# Nanobody mutations at a modelled interface with a histidine phosphatase family protein

The target is a histidine phosphatase family protein from Candidatus Thorarchaeota: MFEYVQERESTSPLTTRTMVYVIIIGESDKDDPEKLSERGENQVTEIAMSRVVAGVRRIYSATSKLALSTSKILAEEFTAKIQKRKCLDDVNIGKKSDTHQALLEMWKNEEYEPNDGESFVLARERFGECMNEIASKHSGDVFAVVTHPLIGVLFHSLVTAAPLDIDNWLSSGYASCASYEFSRKGWSEVMPTDNSYLSDPTSVADGYPEGHFD

Starting nanobody, numbered sequentially along the chain: QVQLVESGGALVQPGGSLRLSCAASGFTFSNYIMRWYRQAPGKEREWVAGISFTGLSSSYEDSVKGRFTISRDDARNTVYLQMNSLKPEDTAVYYCAAHLVRRTSPSESYTYWGQGTQVTVSS

Predicted starting complex, target first:
Amino acid sequence: MFEYVQERESTSPLTTRTMVYVIIIGESDKDDPEKLSERGENQVTEIAMSRVVAGVRRIYSATSKLALSTSKILAEEFTAKIQKRKCLDDVNIGKKSDTHQALLEMWKNEEYEPNDGESFVLARERFGECMNEIASKHSGDVFAVVTHPLIGVLFHSLVTAAPLDIDNWLSSGYASCASYEFSRKGWSEVMPTDNSYLSDPTSVADGYPEGHFD
Amino acid sequence: QVQLVESGGALVQPGGSLRLSCAASGFTFSNYIMRWYRQAPGKEREWVAGISFTGLSSSYEDSVKGRFTISRDDARNTVYLQMNSLKPEDTAVYYCAAHLVRRTSPSESYTYWGQGTQVTVSS
């Protein structure tokens, strides 16, 4: 039982508040970015066994191979069902020759729309609406969402009203977990994202050379 | 026409308190996150505090945490910044900003800025 989510002690009705764990994919392989690395698999196994996430019988997953692989490891330990949702996918940065340049422009201007992609503003709206829809079907319940670091930071900014900061994305941990509460009034943060419980934690920054985004 | 109008900036002594207000008009206030920024002379504008469009969550830059409180009153389309235990380092022009999170009209811009109000904390 989580410190932040409790049933009443006696025969009282369950709370009407909805809890969600937002779990970030494990680290990807350096040679195959669609595959979990050995460390990434270990990271996801560690969170699955850690009791950080409890009470989950349903996992809503982004559709990437990384998200599904992460979800599969979690679902086995949780005895949970996986349901894919395209609206939980990472930010669509479109089709182009230079992903690095597109990201730089998007971080400079949240309204920047890469060709065949979406801006941070549009991605955040899509993900937030998706989260609202899922949570509304889980009144008084707990579920998990598996998604990517960048879209996770956008949702955090939506909920907390903190501005986007590229350093928050770069410091986002693989196999990290945050929790949020949904009510009629909207979303609030319960536990900030954390992967310090892992034996070998890594972050988005570890996948880039020092100074890559200066 | 869209307006964000800050008020309440003043000269105060260190340790003093001040309450800033930002009155919004011309857009659907409840669709927006509201934030305060500040800009000291010779420095870049920096974020100070934010409050979610629902009002359920607020967040603060580390140097003001525990001293400043952001709040919103959607009935009056107004966001506030209560500033306590003011320090000379808090001297700046303070700006409010609105950031769209729920589009209900195609004419809504993603970001609106106010003109700023001067806060001076004299040592």

All structures and effects described here are computed, so each verdict reflects a prediction and not a laboratory measurement.

## The CDR loops and the target's Leu158–Pro163 segment

The CDR3 mutation p.Leu100Pro ranks far lower than the starting nanobody, which remains the reference. Leu100 only grazes target Arg124, yet the mutant cannot be placed reliably on the target. Proline restricts the backbone and removes its amide hydrogen, so a change in loop shape is a plausible cause.

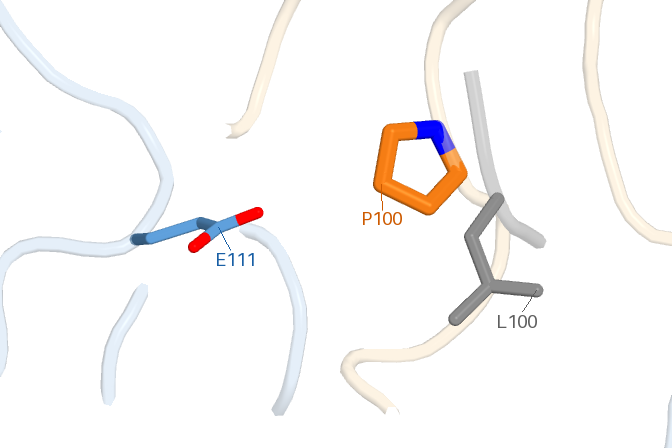
The p.Leu100Pro site with target Glu111, showing the old side chain in gray, the new one in orange and the target in blue. The close-ups each come from a single predicted structure, whose polar contacts are dashed; the description keeps to bonds found in a majority of the models.

Combining p.Thr54Ser, p.His99Asp and p.Thr104Ser is expected to reduce affinity sharply. In the reference, CDR2 Thr54 rests against target Lys185, while His99 and Thr104 in CDR3 have no consistent partner. The mutant has no dependable binding geometry, and the original contacts do not explain so large a loss.

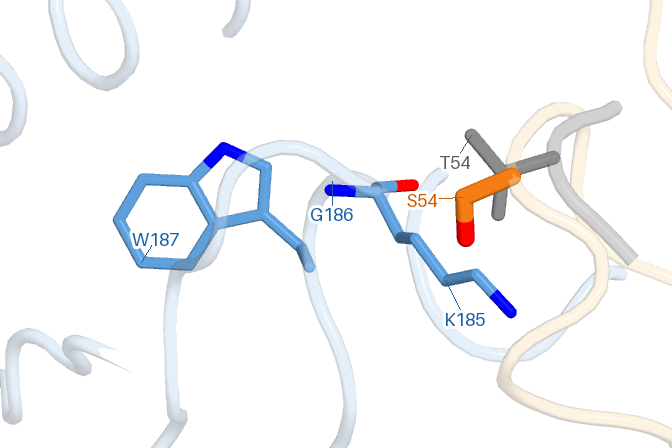
The p.Thr54Ser site beside target Lys185, Gly186 and Trp187.

With p.Arg35Ile, p.Ser52Asn and p.Leu56His, the modelled interface deteriorates severely. Arg35 in CDR1 normally hydrogen-bonds to the backbone of target Ala161 and Ala162 and lies against Pro163. In CDR2, Ser52 skims target Leu158, Val159 and Ala161, and Leu56 meets target Lys185 and Gly186. The mutant's placement is uncertain. Isoleucine cannot supply arginine's side-chain hydrogen bonds, although any of the mutations could contribute.

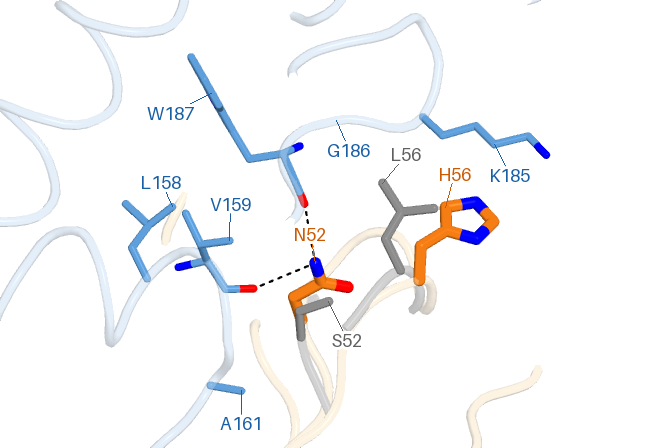
Mutations p.Leu56His and p.Ser52Asn with target Leu158, Val159, Ala161 and Lys185 to Trp187.

A mutant carrying p.Ile33Leu, p.Arg35Phe and p.Ile51Gln is expected to be a much weaker binder. Binder Ile33 makes nonpolar contact with target Leu158 and Ala161, while Ile51 only brushes Ala161. No reliable complex emerges after the changes. Losing the hydrogen-bond donors of Arg35 is again a candidate cause, but it cannot be separated from replacing the isoleucines.

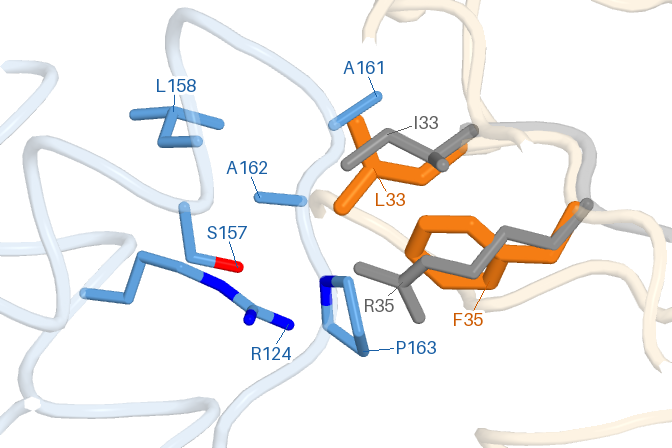
Mutations p.Ile33Leu and p.Arg35Phe with target Arg124, Ser157, Leu158 and Ala161 to Pro163.

## CDR2 and the target backbone

On its own, p.Thr54Ser ranks higher and becomes the reference. Where threonine simply rests against target Lys185, serine hydrogen-bonds to that residue's backbone, and binder Ser59 gains packing against target Ala162. Removing the methyl group may let the hydroxyl turn toward the main chain. This mutation alone therefore does not account for the earlier loss in combination.

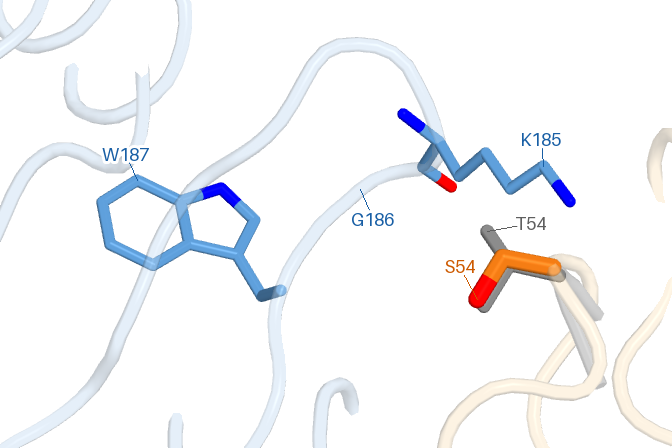
Close-up of p.Thr54Ser with target Lys185, Gly186 and Trp187.

Against this Ser54 reference, p.Ser59Asn is expected to reduce affinity greatly. Ser59 hydrogen-bonds to the backbone of target Thr160 and fits against Ala162. Asparagine keeps the bond but loses that packing, while binder Ser57 gains contact with Thr160. These modest shifts explain little of the drop, though the larger amide may fit poorly so near the target's main chain.

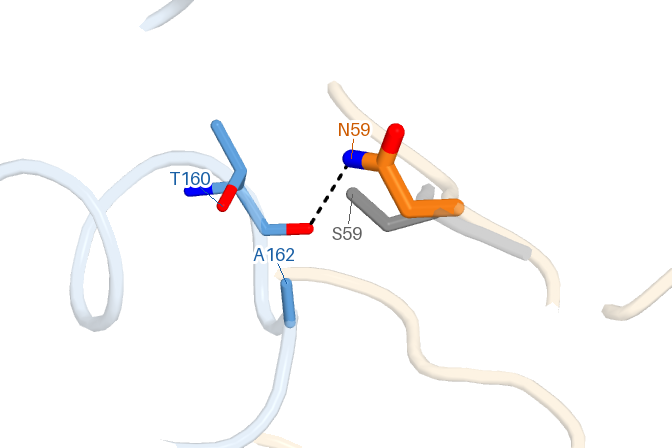
The p.Ser59Asn site with target Thr160 and Ala162.

The nearby mutation p.Ser57Leu ranks far below the reference. Ser57 forms a hydrogen bond with the backbone of target Val159, and the leucine mutant has no trustworthy docked arrangement. Replacing a small hydroxyl-bearing side chain with a branched hydrocarbon probably both removes the polar contact and crowds the site.

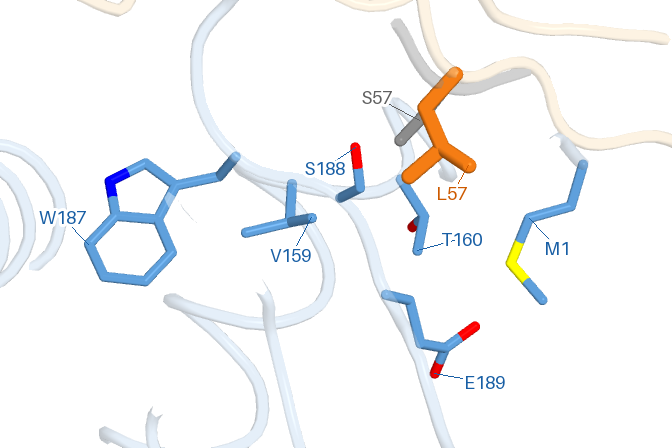
The p.Ser57Leu site with target residues including Val159, Thr160 and Trp187.

Together, p.Arg35His, p.Leu56Val and p.Ser59Asn give what is expected to be a far weaker binder. Its contacts cannot be assigned with confidence. Histidine may fall short of the target backbone that Arg35 reaches, and valine offers less surface toward target Lys185 and Gly186. Because Asn59 is already damaging alone, the cost of its companions is unknown.

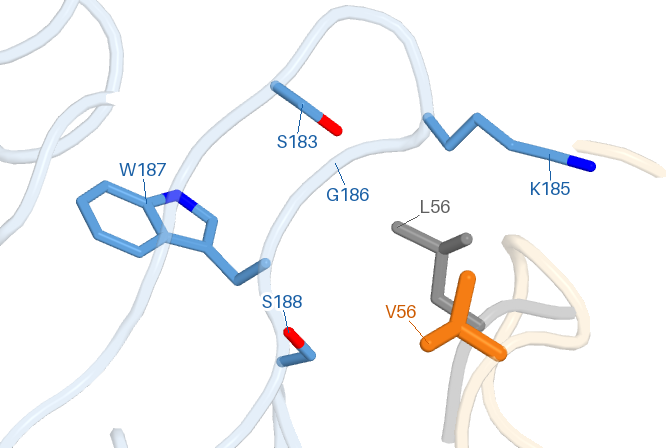
Close-up of p.Leu56Val with target Ser183 and Lys185 to Ser188.

## CDR3 and the helix bearing target Glu125

The modelled interface deteriorates with p.Arg103Glu. Binder residue 103 hydrogen-bonds to target Glu125 through its own backbone, so that bond survives the substitution. The new carboxylate, however, sits close to the negative charge of Glu125, making repulsion a likely penalty. The bond from binder Ser57 to target Val159 also disappears.

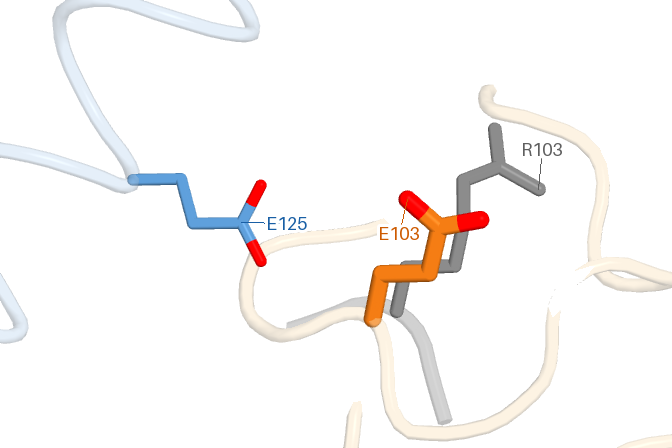
The p.Arg103Glu site beside target Glu125.

## CDR1 and CDR2 around target Ala161 and Lys185

Introducing p.Ile51Tyr into CDR2 is expected to reduce affinity substantially. Ile51 has only marginal contact with target Ala161, so direct interactions do not explain why the mutant lacks a well-defined placement. The large aromatic ring may instead disturb the nanobody's own packing beneath CDR2.

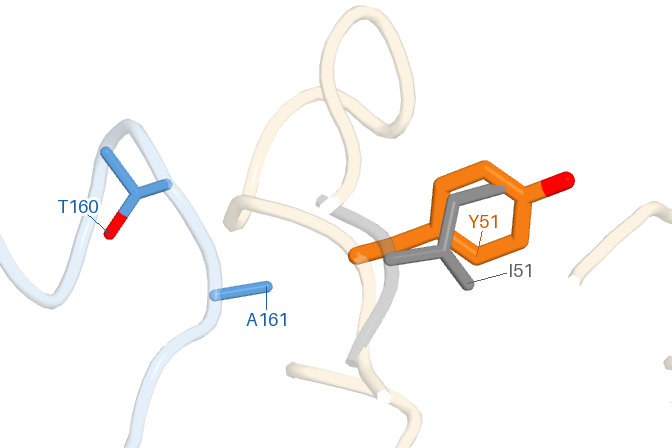
The p.Ile51Tyr mutant laid onto the reference pose, with target Thr160 and Ala161.

The combination of p.Gly50Val, p.Ser59Leu and p.Val101Tyr ranks much lower. In the reference, Gly50 lightly touches target Thr160 and Ala161, Ser59 bonds to the Thr160 backbone, and CDR3 Val101 sits against target Leu158. The mutant complex is too uncertain to interpret. Every substitution adds bulk and Leu59 also lacks a hydroxyl, so crowding and lost hydrogen bonding are both possible.

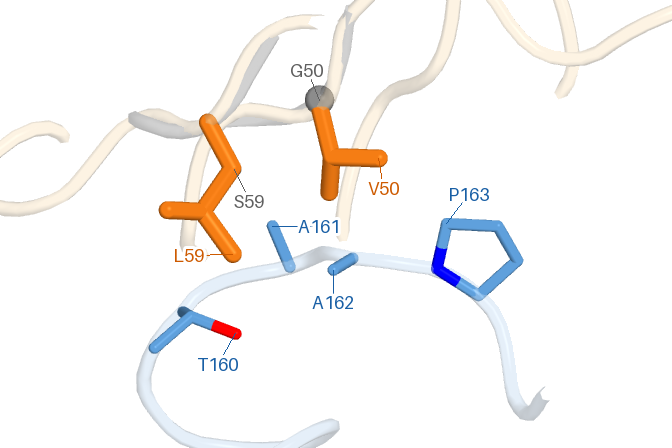
Mutations p.Ser59Leu and p.Gly50Val superimposed on the reference pose, with target Thr160 to Pro163.

The single mutant p.Arg35Glu is expected to be a much weaker binder. It finds no convincing position on the target. Arginine's long side chain can donate hydrogen bonds to the backbone carbonyls of target Ala161 and Ala162 while lying along Pro163, whereas glutamate is shorter and its carboxylate only accepts them. A need for a long donor would also fit the combinations containing isoleucine, phenylalanine or histidine here.

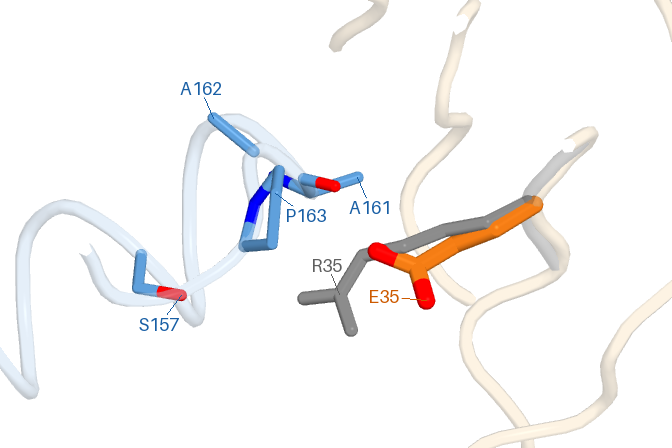
The p.Arg35Glu mutant overlaid on the reference pose, with target Ser157 and Ala161 to Pro163.

With p.Leu56Ile the modelled interface improves, and Ile56 joins Ser54 in the reference. Isoleucine stays against target Lys185 but gives up Gly186. Binder Ser59 exchanges its packing against target Ala162 for a hydrogen bond to that residue's backbone, while binder Ser57 loses its bond to target Val159. Branching nearer the main chain may reseat CDR2, although these mixed changes offer no single explanation.

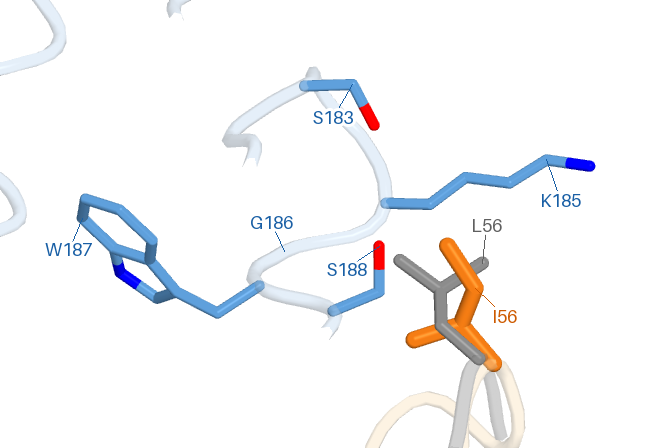
The p.Leu56Ile site with target Ser183 and Lys185 to Ser188.

In this background, p.Ser59Trp ranks far lower. Ser59 now bonds to the backbone of target Thr160 and Ala162, and its replacement leaves no credible model of the complex. An indole is unlikely to fit where a hydroxyl approaches so closely. As with asparagine, the result suggests a site with little spare room.

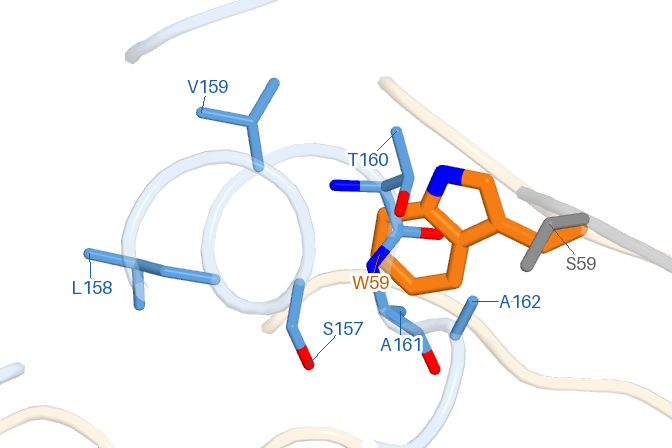
The p.Ser59Trp mutant laid onto the reference pose, with target Ser157 to Ala162.

## CDR3 and the surfaces around target Arg124 and Thr160

Making p.Ser58Thr, p.His99Asp and p.Leu100Pro together is expected to reduce affinity steeply. The original residues contribute little directly: Ser58 brushes target Thr160, His99 has no stable partner, and Leu100 grazes target Arg124. The mutant's orientation is unresolved. Pro100 is the leading suspect, because it causes a large loss by itself in the starting nanobody.

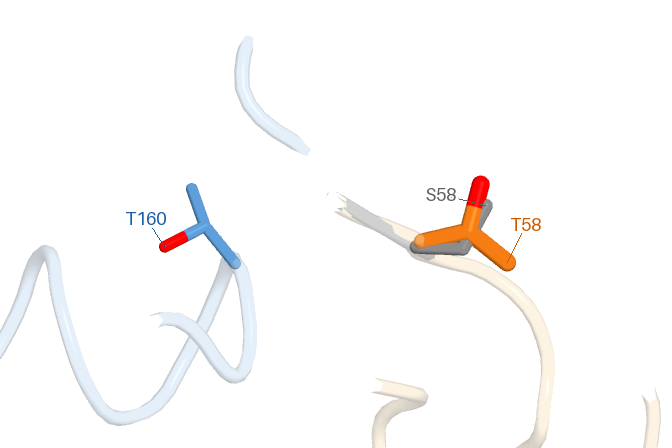
The p.Ser58Thr site superimposed on the reference pose, with target Thr160.

The CDR3 combination p.His99Asp, p.Thr104Ser and p.Thr111Tyr is expected to enhance affinity, and all three mutations enter the reference. Unlike the unengaged histidine, Asp99 forms a salt bridge with target Arg124. Binder Thr111 scarcely reaches target Glu111, whereas Tyr111 lies against it and hydrogen-bonds to target Glu110. Residue 104 still has no steady contact. The backbone of binder Leu100 gains a bond to Arg124, that of binder Arg103 loses its bond to Glu125, and binder Arg35 now lies near the like charge of Arg124.

Charge pairing and tyrosine's longer reach plausibly both help, but neither is tested alone. Notably, Ser54, Asp99 and Ser104 together rank far lower in the starting background. This mutant differs from that one only by Ile56 and Tyr111, so the effect of those three residues appears to depend on context.

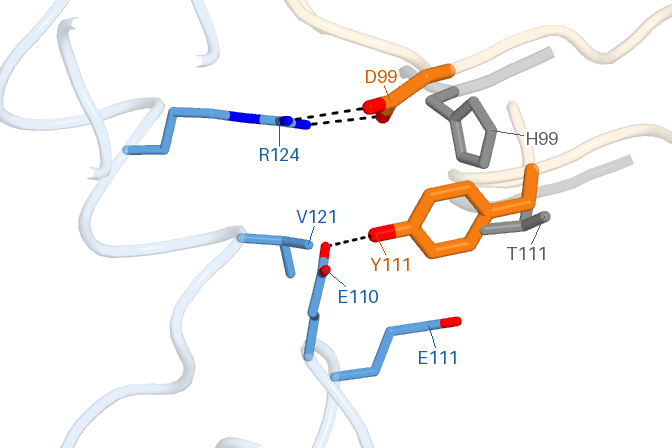
Mutations p.Thr111Tyr and p.His99Asp with target Glu110, Glu111, Val121 and Arg124.

Added alone to the updated reference, p.Ser58Thr leaves the ranking essentially unchanged and is not retained. Either side chain makes only glancing contact with target Thr160, although binder Ser59 loses the packing it has against Thr160 in this reference. Position 58 seems peripheral enough to accommodate an extra methyl group.

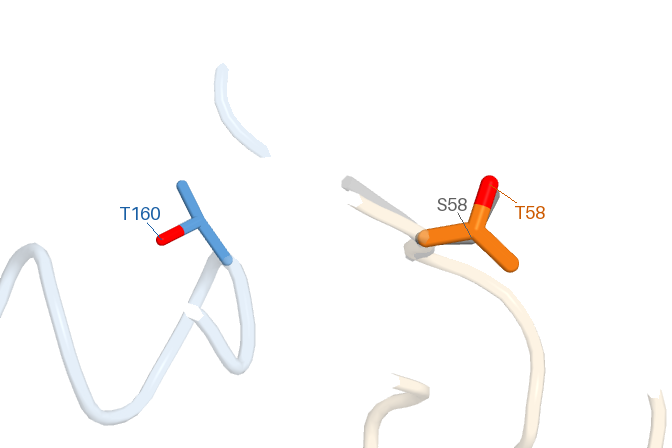
Close-up of p.Ser58Thr beside target Thr160.

With p.Arg35Tyr, p.Asp99Glu and p.Arg103Trp, the modelled interface deteriorates drastically. No new contacts can be trusted. Tyrosine removes the positive charge near target Arg124, but probably cannot reproduce the bond from Arg35 to the target Ala161 backbone. Glu99 keeps its charge while its extra length may misalign the salt bridge, and Trp103 adds bulk where arginine only skims target Glu125. Their individual effects remain unresolved.

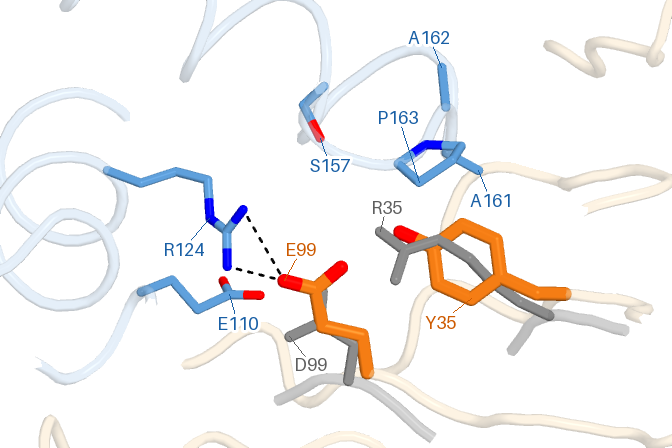
Mutations p.Arg35Tyr and p.Asp99Glu with target Glu110, Arg124, Ser157 and Ala161 to Pro163.

## The whole interface

The best design carries p.Thr54Ser, p.Leu56Ile, p.His99Asp, p.Thr104Ser and p.Thr111Tyr. It ranks far higher than the starting nanobody, and its interface is predicted with confidence.

Final sequence: QVQLVESGGALVQPGGSLRLSCAASGFTFSNYIMRWYRQAPGKEREWVAGISFSGISSSYEDSVKGRFTISRDDARNTVYLQMNSLKPEDTAVYYCAADLVRRSSPSESYYYWGQGTQVTVSS

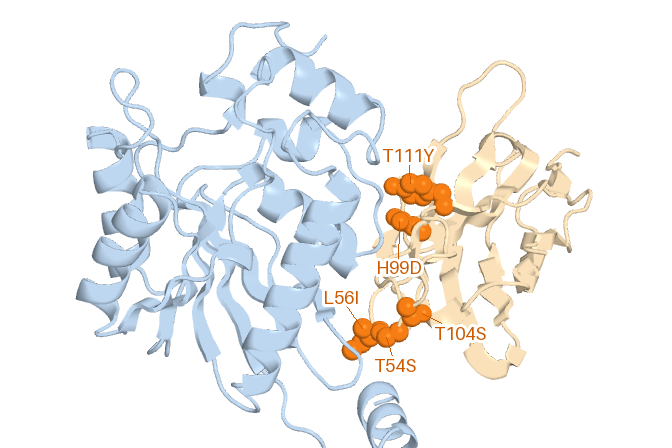
The final complex, with the target in pale blue, the nanobody in pale orange and side chains that differ from the start as orange spheres.

The predictions favor a binder that combines hydrogen bonds to the target's exposed backbone with nonpolar packing. A long donor, Arg35, reaches target Ala161. Small hydroxyl-bearing residues suit CDR2, where Ser54 bonds to target Lys185, Ser57 to Trp187, and Ser59 to Thr160 and Ala162. Around them, binder Ile33 and Val101 cover target Leu158, framework Trp47 meets target Ala162 and Pro163, and Ile56 rests against target Lys185.

At the target's charged surface, the favored CDR3 pairs an acidic Asp99 and the Leu100 backbone with target Arg124. Aromatic residues extend the contact, with binder Tyr110 against target Glu111 and Val121, and binder Tyr111 engaging target Glu110 and Glu111.

The predictions disfavor replacing binder Arg35, enlarging Ser57 or Ser59, and placing a negative charge at position 103 beside target Glu125. They also disfavor tyrosine at 51 and proline at 100, which shows that a residue with little direct target contact is not necessarily free to change.